Student: What is the target, and where does the binder sit on it?

Tutor: It is the GrdX protein from Bacillota. The site is a helical surface with neighbouring loops, mixing hydrophobic and charged side chains.

Student: Here is the target sequence: MLLLTNNEKFKQIENELNSNKLNLEYQDITYIEILEKARDLIHKGYKLLTHPLYGSVKPNETLYRSVVLEEAEEFDIQSLLLIEEAIVTAEKFKKNKMTPNWTESVKDDFRVIDFDLIKKTIDRIFQ

And here is the starting design, a 75-residue minibinder: SEEAARREALSLFLQVISVLDEATSGRATPETPKKLASLFRRFERLMRDNPQYAFLLEAYADIFFGLAAEIKRLQ

Computed backbone of the complex, before any changes:
Amino acid sequence: MLLLTNNEKFKQIENELNSNKLNLEYQDITYIEILEKARDLIHKGYKLLTHPLYGSVKPNETLYRSVVLEEAEEFDIQSLLLIEEAIVTAEKFKKNKMTPNWTESVKDDFRVIDFDLIKKTIDRIFQ
Amino acid sequence: SEEAARREALSLFLQVISVLDEATSGRATPETPKKLASLFRRFERLMRDNPQYAFLLEAYADIFFGLAAEIKRLQ
């Protein structure tokens, strides 16, 4: 399984992730670029284990996105439909309203939020 | 202060995430909806009491209510 994320807080638990056979793919890239990479992986035979917009009602407000994927036996059309819809939605929000120039404290809050949501989801997958 | 309001908003948000975890892990109880309703009321009070920080608190409110709707949908 793969955790694709631009949230650096996941680096702090890479050993724990690896012990659960969850490989960390951290990249210092944009929210949209994370979604686009997830789409590329789906075309290579991965499926989504998390909704790509989970915990982000307005994609233009946060800078951070994390997605959990798993290799699938067959091409997963449902994952493709989800990721394409997510990219369209995120592009609409970012085009309509710029991401605010958040202070570092607020950016860190968004990193904490993303981390807590995804960590709890990961824990459920492995229990 | 702005920092105090921000910290309280984050604390409420993390508590919503905890309620989501209970609901999705089969640990929901009859108290789970009551916890959510209490968190909504606390967040509404925070926004009402801090109109001078409205821009900041609206960003957290959008995330908070989005997660609360997700919790309700999973129930």

How are its mutants compared?

Tutor: Structures are computed rather than measured, as is every verdict on whether binding grows, weakens or holds.

Student: What happens with A5->V and T24->K, both in the binder's first helix?

Tutor: Predicted affinity rises sharply, and this mutant becomes the current lead. Position 5 has no steady target contact with either side chain. T24 hydrogen-bonds to the target's R124 and rests against it. K24 loses that bond and lies against target Y54 and R124, bringing two positive charges together. These contacts don't explain the gain, and this comparison cannot credit either replacement alone.

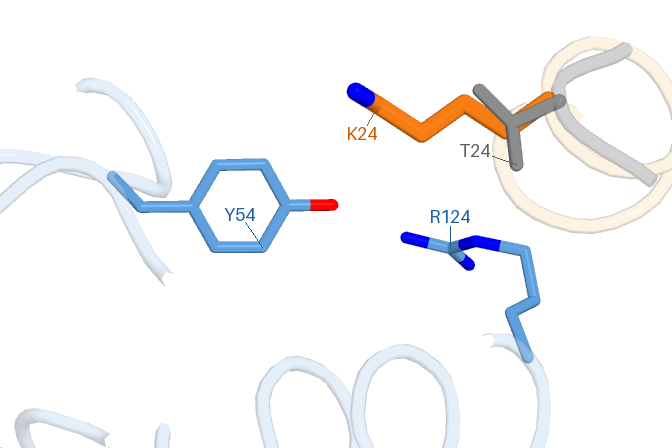
T24->K beside target Y54 and R124, with the old side chain gray, the new one orange and target residues blue. Dashes in these pictures mark polar contacts in a single prediction; only those that persist from model to model count as bonds in the text.

Student: What about I17->F with D21->E, on the same helix?

Tutor: That mutant is a far poorer predicted binder. In the current lead, I17 nestles among target I113, D116, L117 and K120, while D21 touches K120 and forms a salt bridge with R124. The mutant cannot be placed reliably. Both side chains grow, which may spoil a close fit, but either could be responsible.

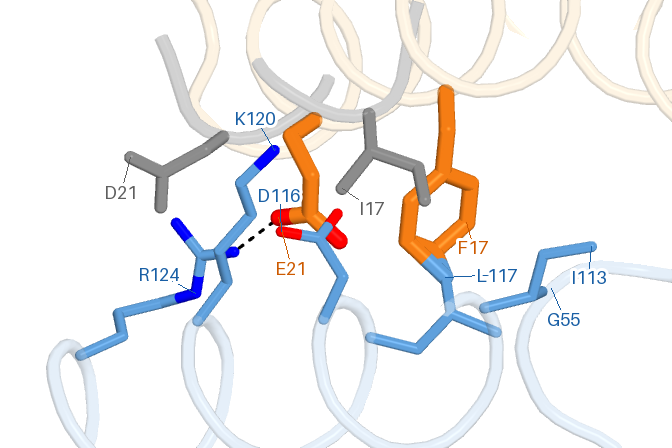
I17->F and D21->E with target G55, I113, D116, L117, K120 and R124.

Student: And V5->A, restoring the alanine while keeping K24?

Tutor: Predicted affinity falls steeply, and no dependable bound arrangement emerges. So valine matters, at least alongside K24, despite having no steady target contact. It may support the binder's own packing.

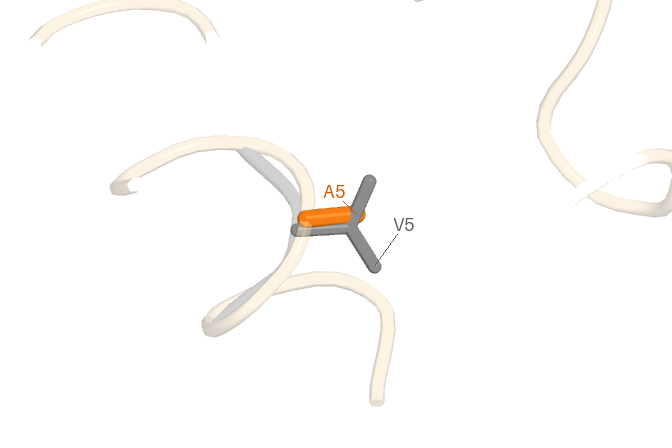
V5->A, overlaid on the earlier design's pose, with no target residue near enough to draw.

Student: How does I17->K fare?

Tutor: It comes out far behind in the prediction. Lysine forms a salt bridge with target D116 and still touches L117, but it gives up I113 and sits near the like-charged K120. Binder K24 also loses its packing against target R124, and binder Y60 against F110. A new salt bridge apparently cannot make up for the lost hydrophobic fit and nearby repulsion.

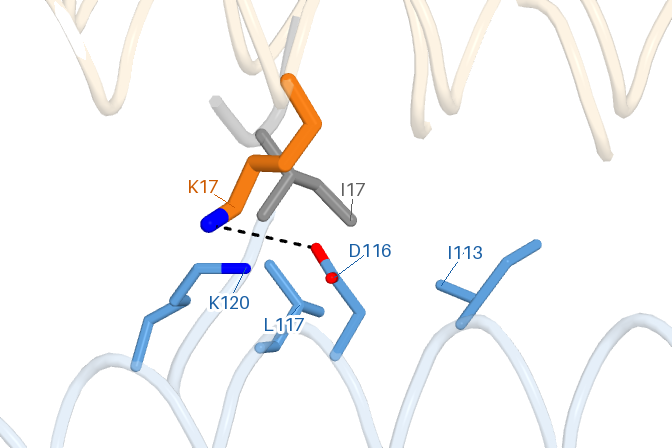
I17->K among target I113, D116, L117 and K120.

Student: What does D21->L do?

Tutor: It is expected to reduce affinity greatly, and the mutant's placement is uncertain. Leucine cannot form aspartate's salt bridge with target R124. A negative charge probably suits this spot, with the target's K120 and R124 both close.

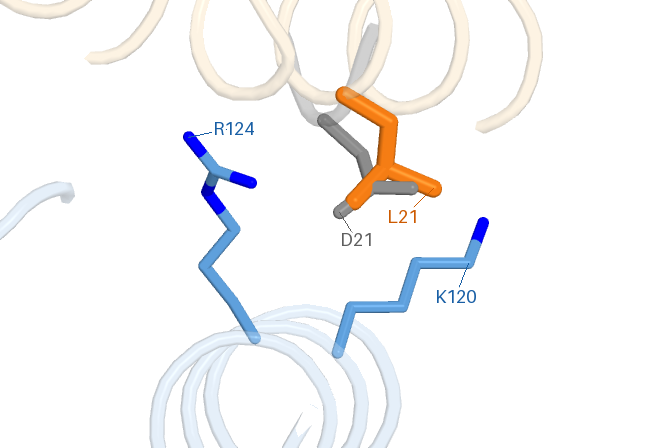
D21->L beside target K120 and R124.

Student: And R6->E, early in the first helix?

Tutor: Predicted affinity falls a long way. R6 lies against target S105 and forms a salt bridge with D109. The mutant has no trustworthy pose, but reversing the charge plausibly turns attraction to D109 into repulsion.

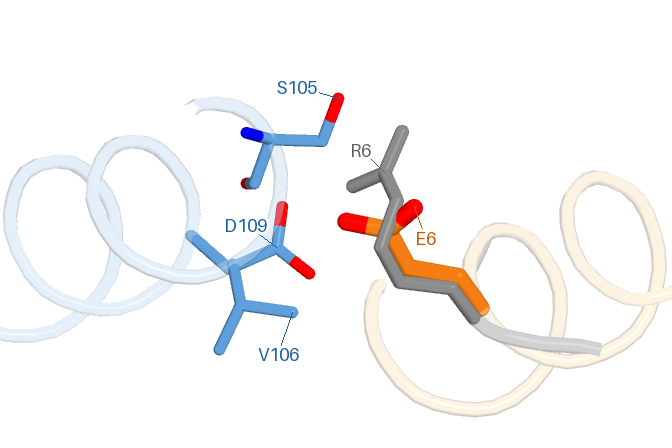
R6->E, overlaid on the earlier design's pose, with target S105, V106 and D109.

Student: What about D62->G in the third helix?

Tutor: It is a poorer predicted binder, though the drop is less severe. D62 rests against target K58 and E61, forming a salt bridge with K58. Glycine hardly reaches either, and binder L14 loses contact with target V112. The bridge seems worth having despite E61's like charge, and glycine may also loosen the helix.

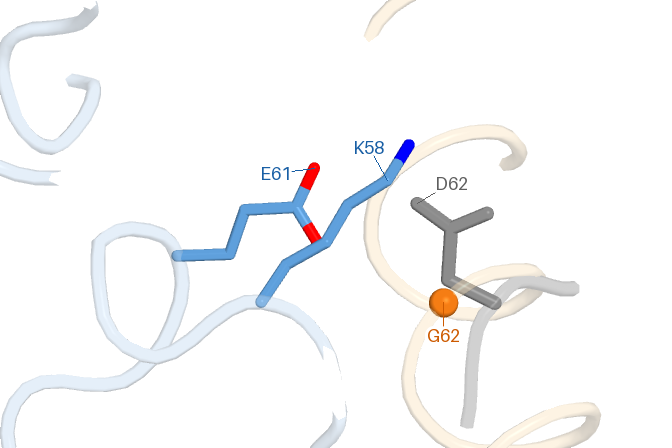
D62->G beside target K58 and E61.

Student: How does F40->I, in the second helix, turn out?

Tutor: It comes out far ahead in the prediction and joins V5 and K24 in the current lead. Neither side chain steadily touches the target. Elsewhere, binder R6 gains a hydrogen bond to the backbone of target S105, and binder L56 meets target W102. Meanwhile, binder R6 and L10 lose packing against D109, and L14 against V112. The effect looks indirect, perhaps through how the binder's helices settle together.

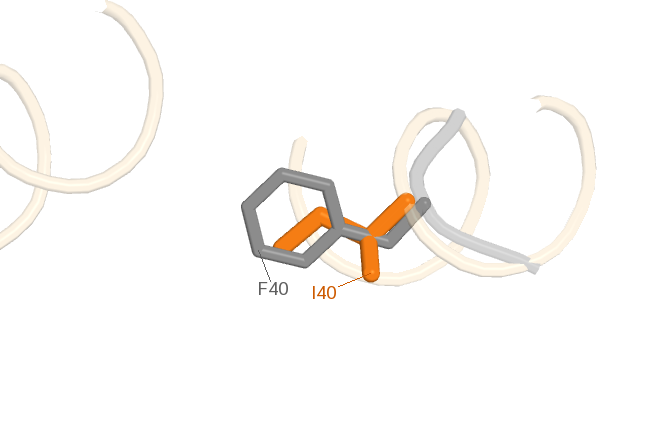
F40->I, with no target residue near enough to draw.

Student: What happens with R6->H?

Tutor: This mutant is a much poorer predicted binder, with no reliable placement. Arginine supplies both the hydrogen bond to target S105 and the salt bridge with D109. Histidine is shorter and mostly uncharged, so it probably cannot do the same work.

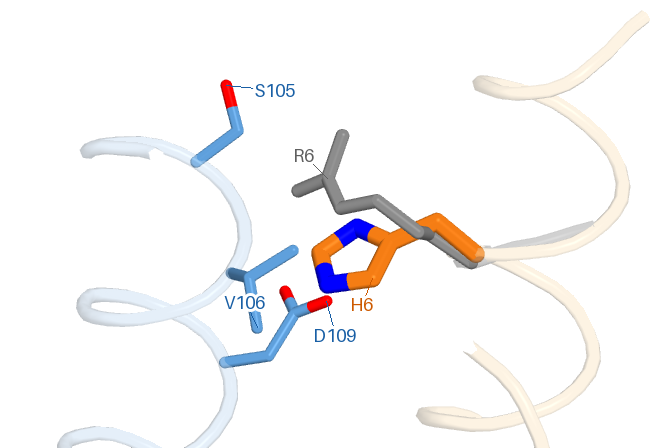
R6->H, overlaid on the earlier design's pose, with target S105, V106 and D109.

Student: And F13->V, midway along the first helix?

Tutor: Predicted affinity rises, so the current lead takes on V13. Both side chains touch target I113. Binder R6 and L10 regain their packing against D109, and L14 against V112. In exchange, R6's hydrogen bond to S105 goes, as do the contacts of binder L10 with V112 and L56 with W102. The smaller side chain may let the helix seat more comfortably.

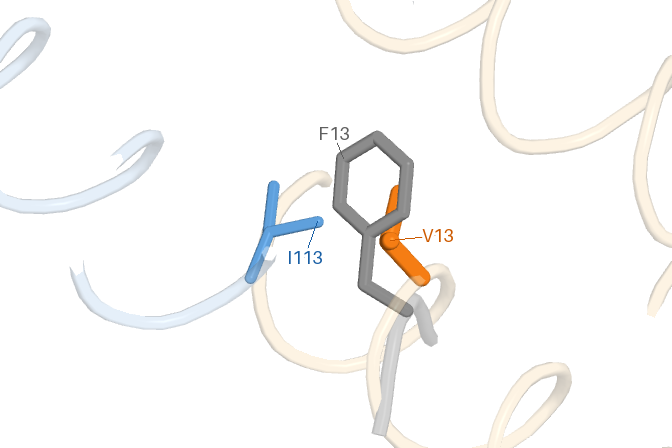
F13->V beside target I113.

Student: What does Y60->T do in the third helix?

Tutor: It is expected to reduce affinity sharply. Y60 lies against target V106 and D109 and hydrogen-bonds to D109. The mutant's pose is unresolved. Threonine also has a hydroxyl, but probably lacks the reach for that bond, and it has no ring to pack with.

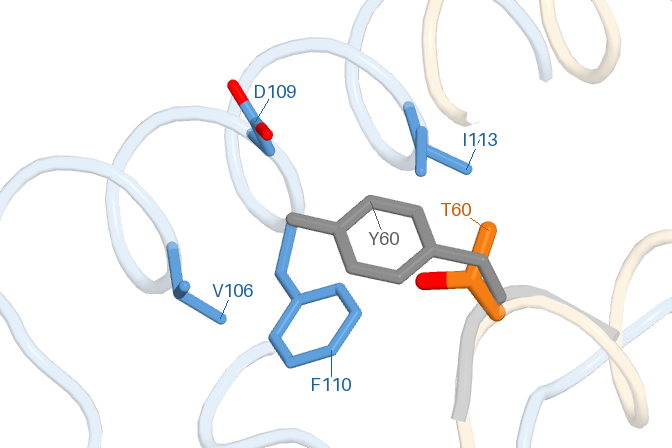
Y60->T, overlaid on the earlier design's pose, with target V106, D109, F110 and I113.

Student: How about K24->Q?

Tutor: Predicted affinity is about the same, so K24 stays. Glutamine keeps the packing against target R124, removes the like-charge pairing and hydrogen-bonds to Y54 and R124. That tidier chemistry brings no clear gain, perhaps because water competes for those bonds.

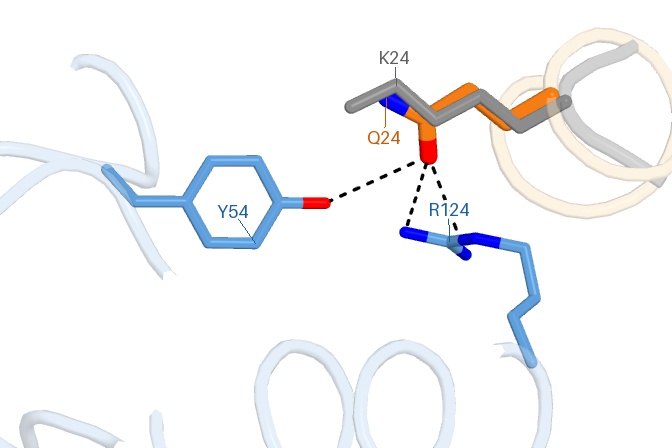
K24->Q beside target Y54 and R124.

Student: And R6->L together with K24->H?

Tutor: The pair comes out far behind in the prediction, without a credible pose. In the current lead, R6 touches target S105, V106 and D109, and K24 touches R124. Losing the D109 salt bridge is a likely cause, given the other replacements of R6, but histidine's share cannot be separated out.

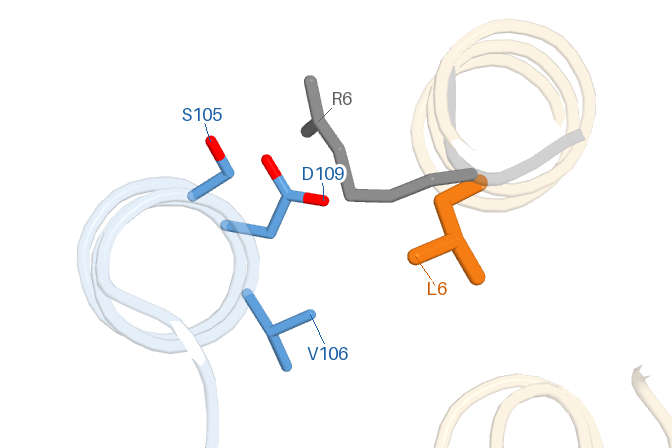
R6->L, overlaid on the earlier design's pose, with target S105, V106 and D109.

Student: What about F55->I in the third helix?

Tutor: The prediction is roughly level, and F55 is kept. Its ring rests on target P100 and W102, whereas isoleucine only grazes W102. Binder K24 gains a hydrogen bond to target Y54, and binder Y60 a contact with I113, which may offset the loss.

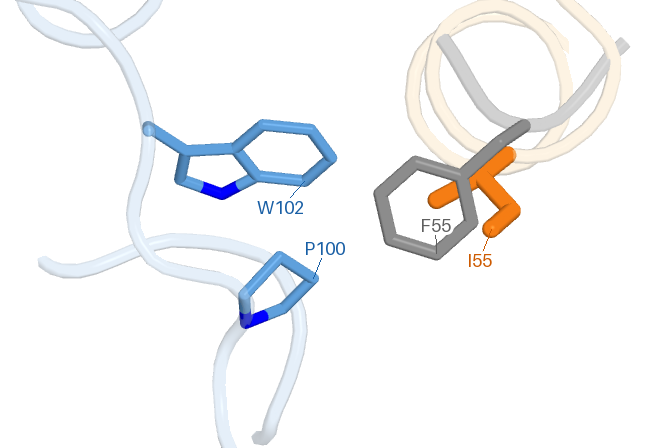
F55->I beside target P100 and W102.

Student: How does I17->V compare?

Tutor: Predicted affinity holds about steady, and the current lead keeps I17. Both side chains touch target D116 and L117, and in the mutant binder L14 also reaches I113. A slightly smaller branched hydrophobic residue seems sufficient here.

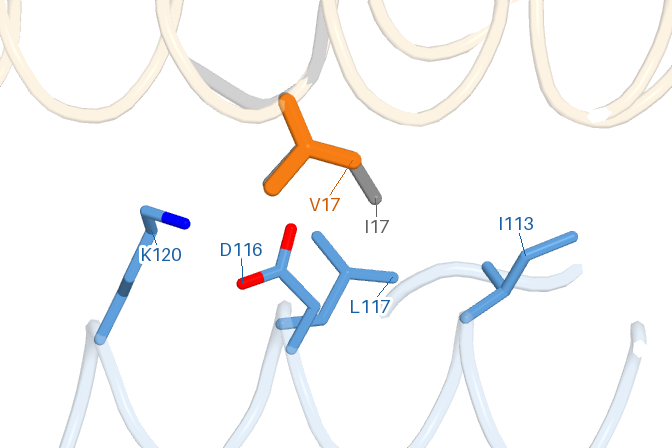
I17->V among target I113, D116, L117 and K120.

Student: And V13->Y in the first helix with E58->Y in the third?

Tutor: Predicted affinity falls heavily, and the mutant cannot be positioned with confidence. V13 touches target I113, while binder E58 sits near the like-charged target E61. Tyrosine removes that pairing, but adds bulk at both positions. Crowding is plausible, though neither replacement can be singled out.

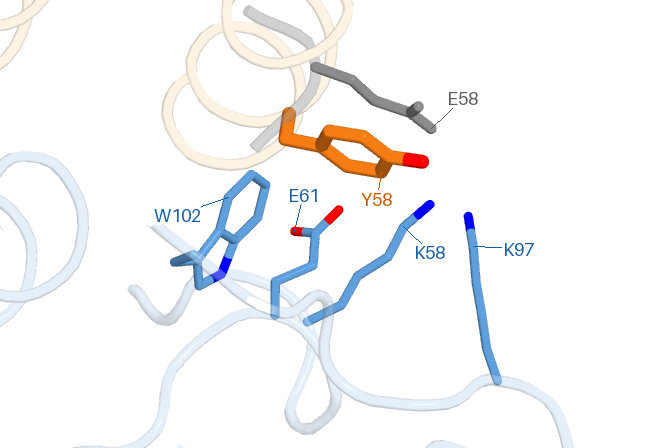
E58->Y, overlaid on the earlier design's pose, with target K58, E61, K97 and W102.

Student: Which design ranks highest overall?

Tutor: The one carrying A5->V, F13->V, T24->K and F40->I, a far better predicted binder than the start, with a confidently modelled interface: SEEAVRREALSLVLQVISVLDEAKSGRATPETPKKLASLIRRFERLMRDNPQYAFLLEAYADIFFGLAAEIKRLQ

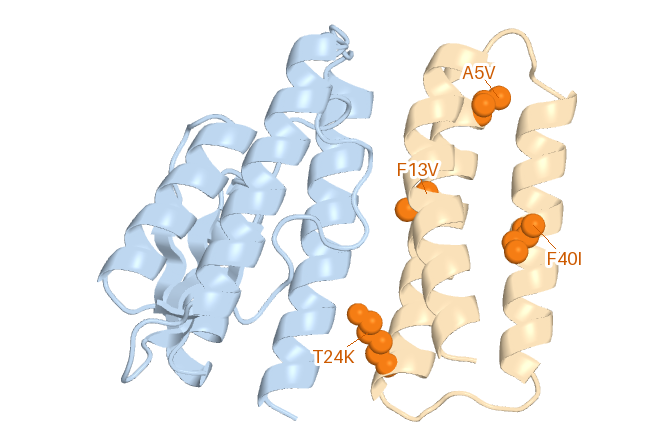
The whole final complex, with the target pale blue, the binder pale orange and side chains that differ from the start as orange spheres.

Student: So what does this target want from a binder?

Tutor: The predictions favor a hydrophobic centre flanked by matched charges, presented by the first and third helices. Binder L10, V13, L14, I17 and I63 cover the target's surface around F110, V112, I113 and L117. Modest branched side chains suit this area: valine over phenylalanine at 13, and isoleucine or valine at 17.

Around that centre, they favor binder R6 and Y60 for target D109, D21 for target R124, and D62 for target K58. Position 24 accepts lysine or glutamine, and 55 phenylalanine or isoleucine. V5 and I40 are favored even without steady target contacts.

The predictions argue against removing or reversing the salt-bridging charges, shortening Y60 to threonine, or putting lysine at 17. Larger side chains at 17 and 21, or at 13 and 58, also look risky, although that evidence comes from paired replacements.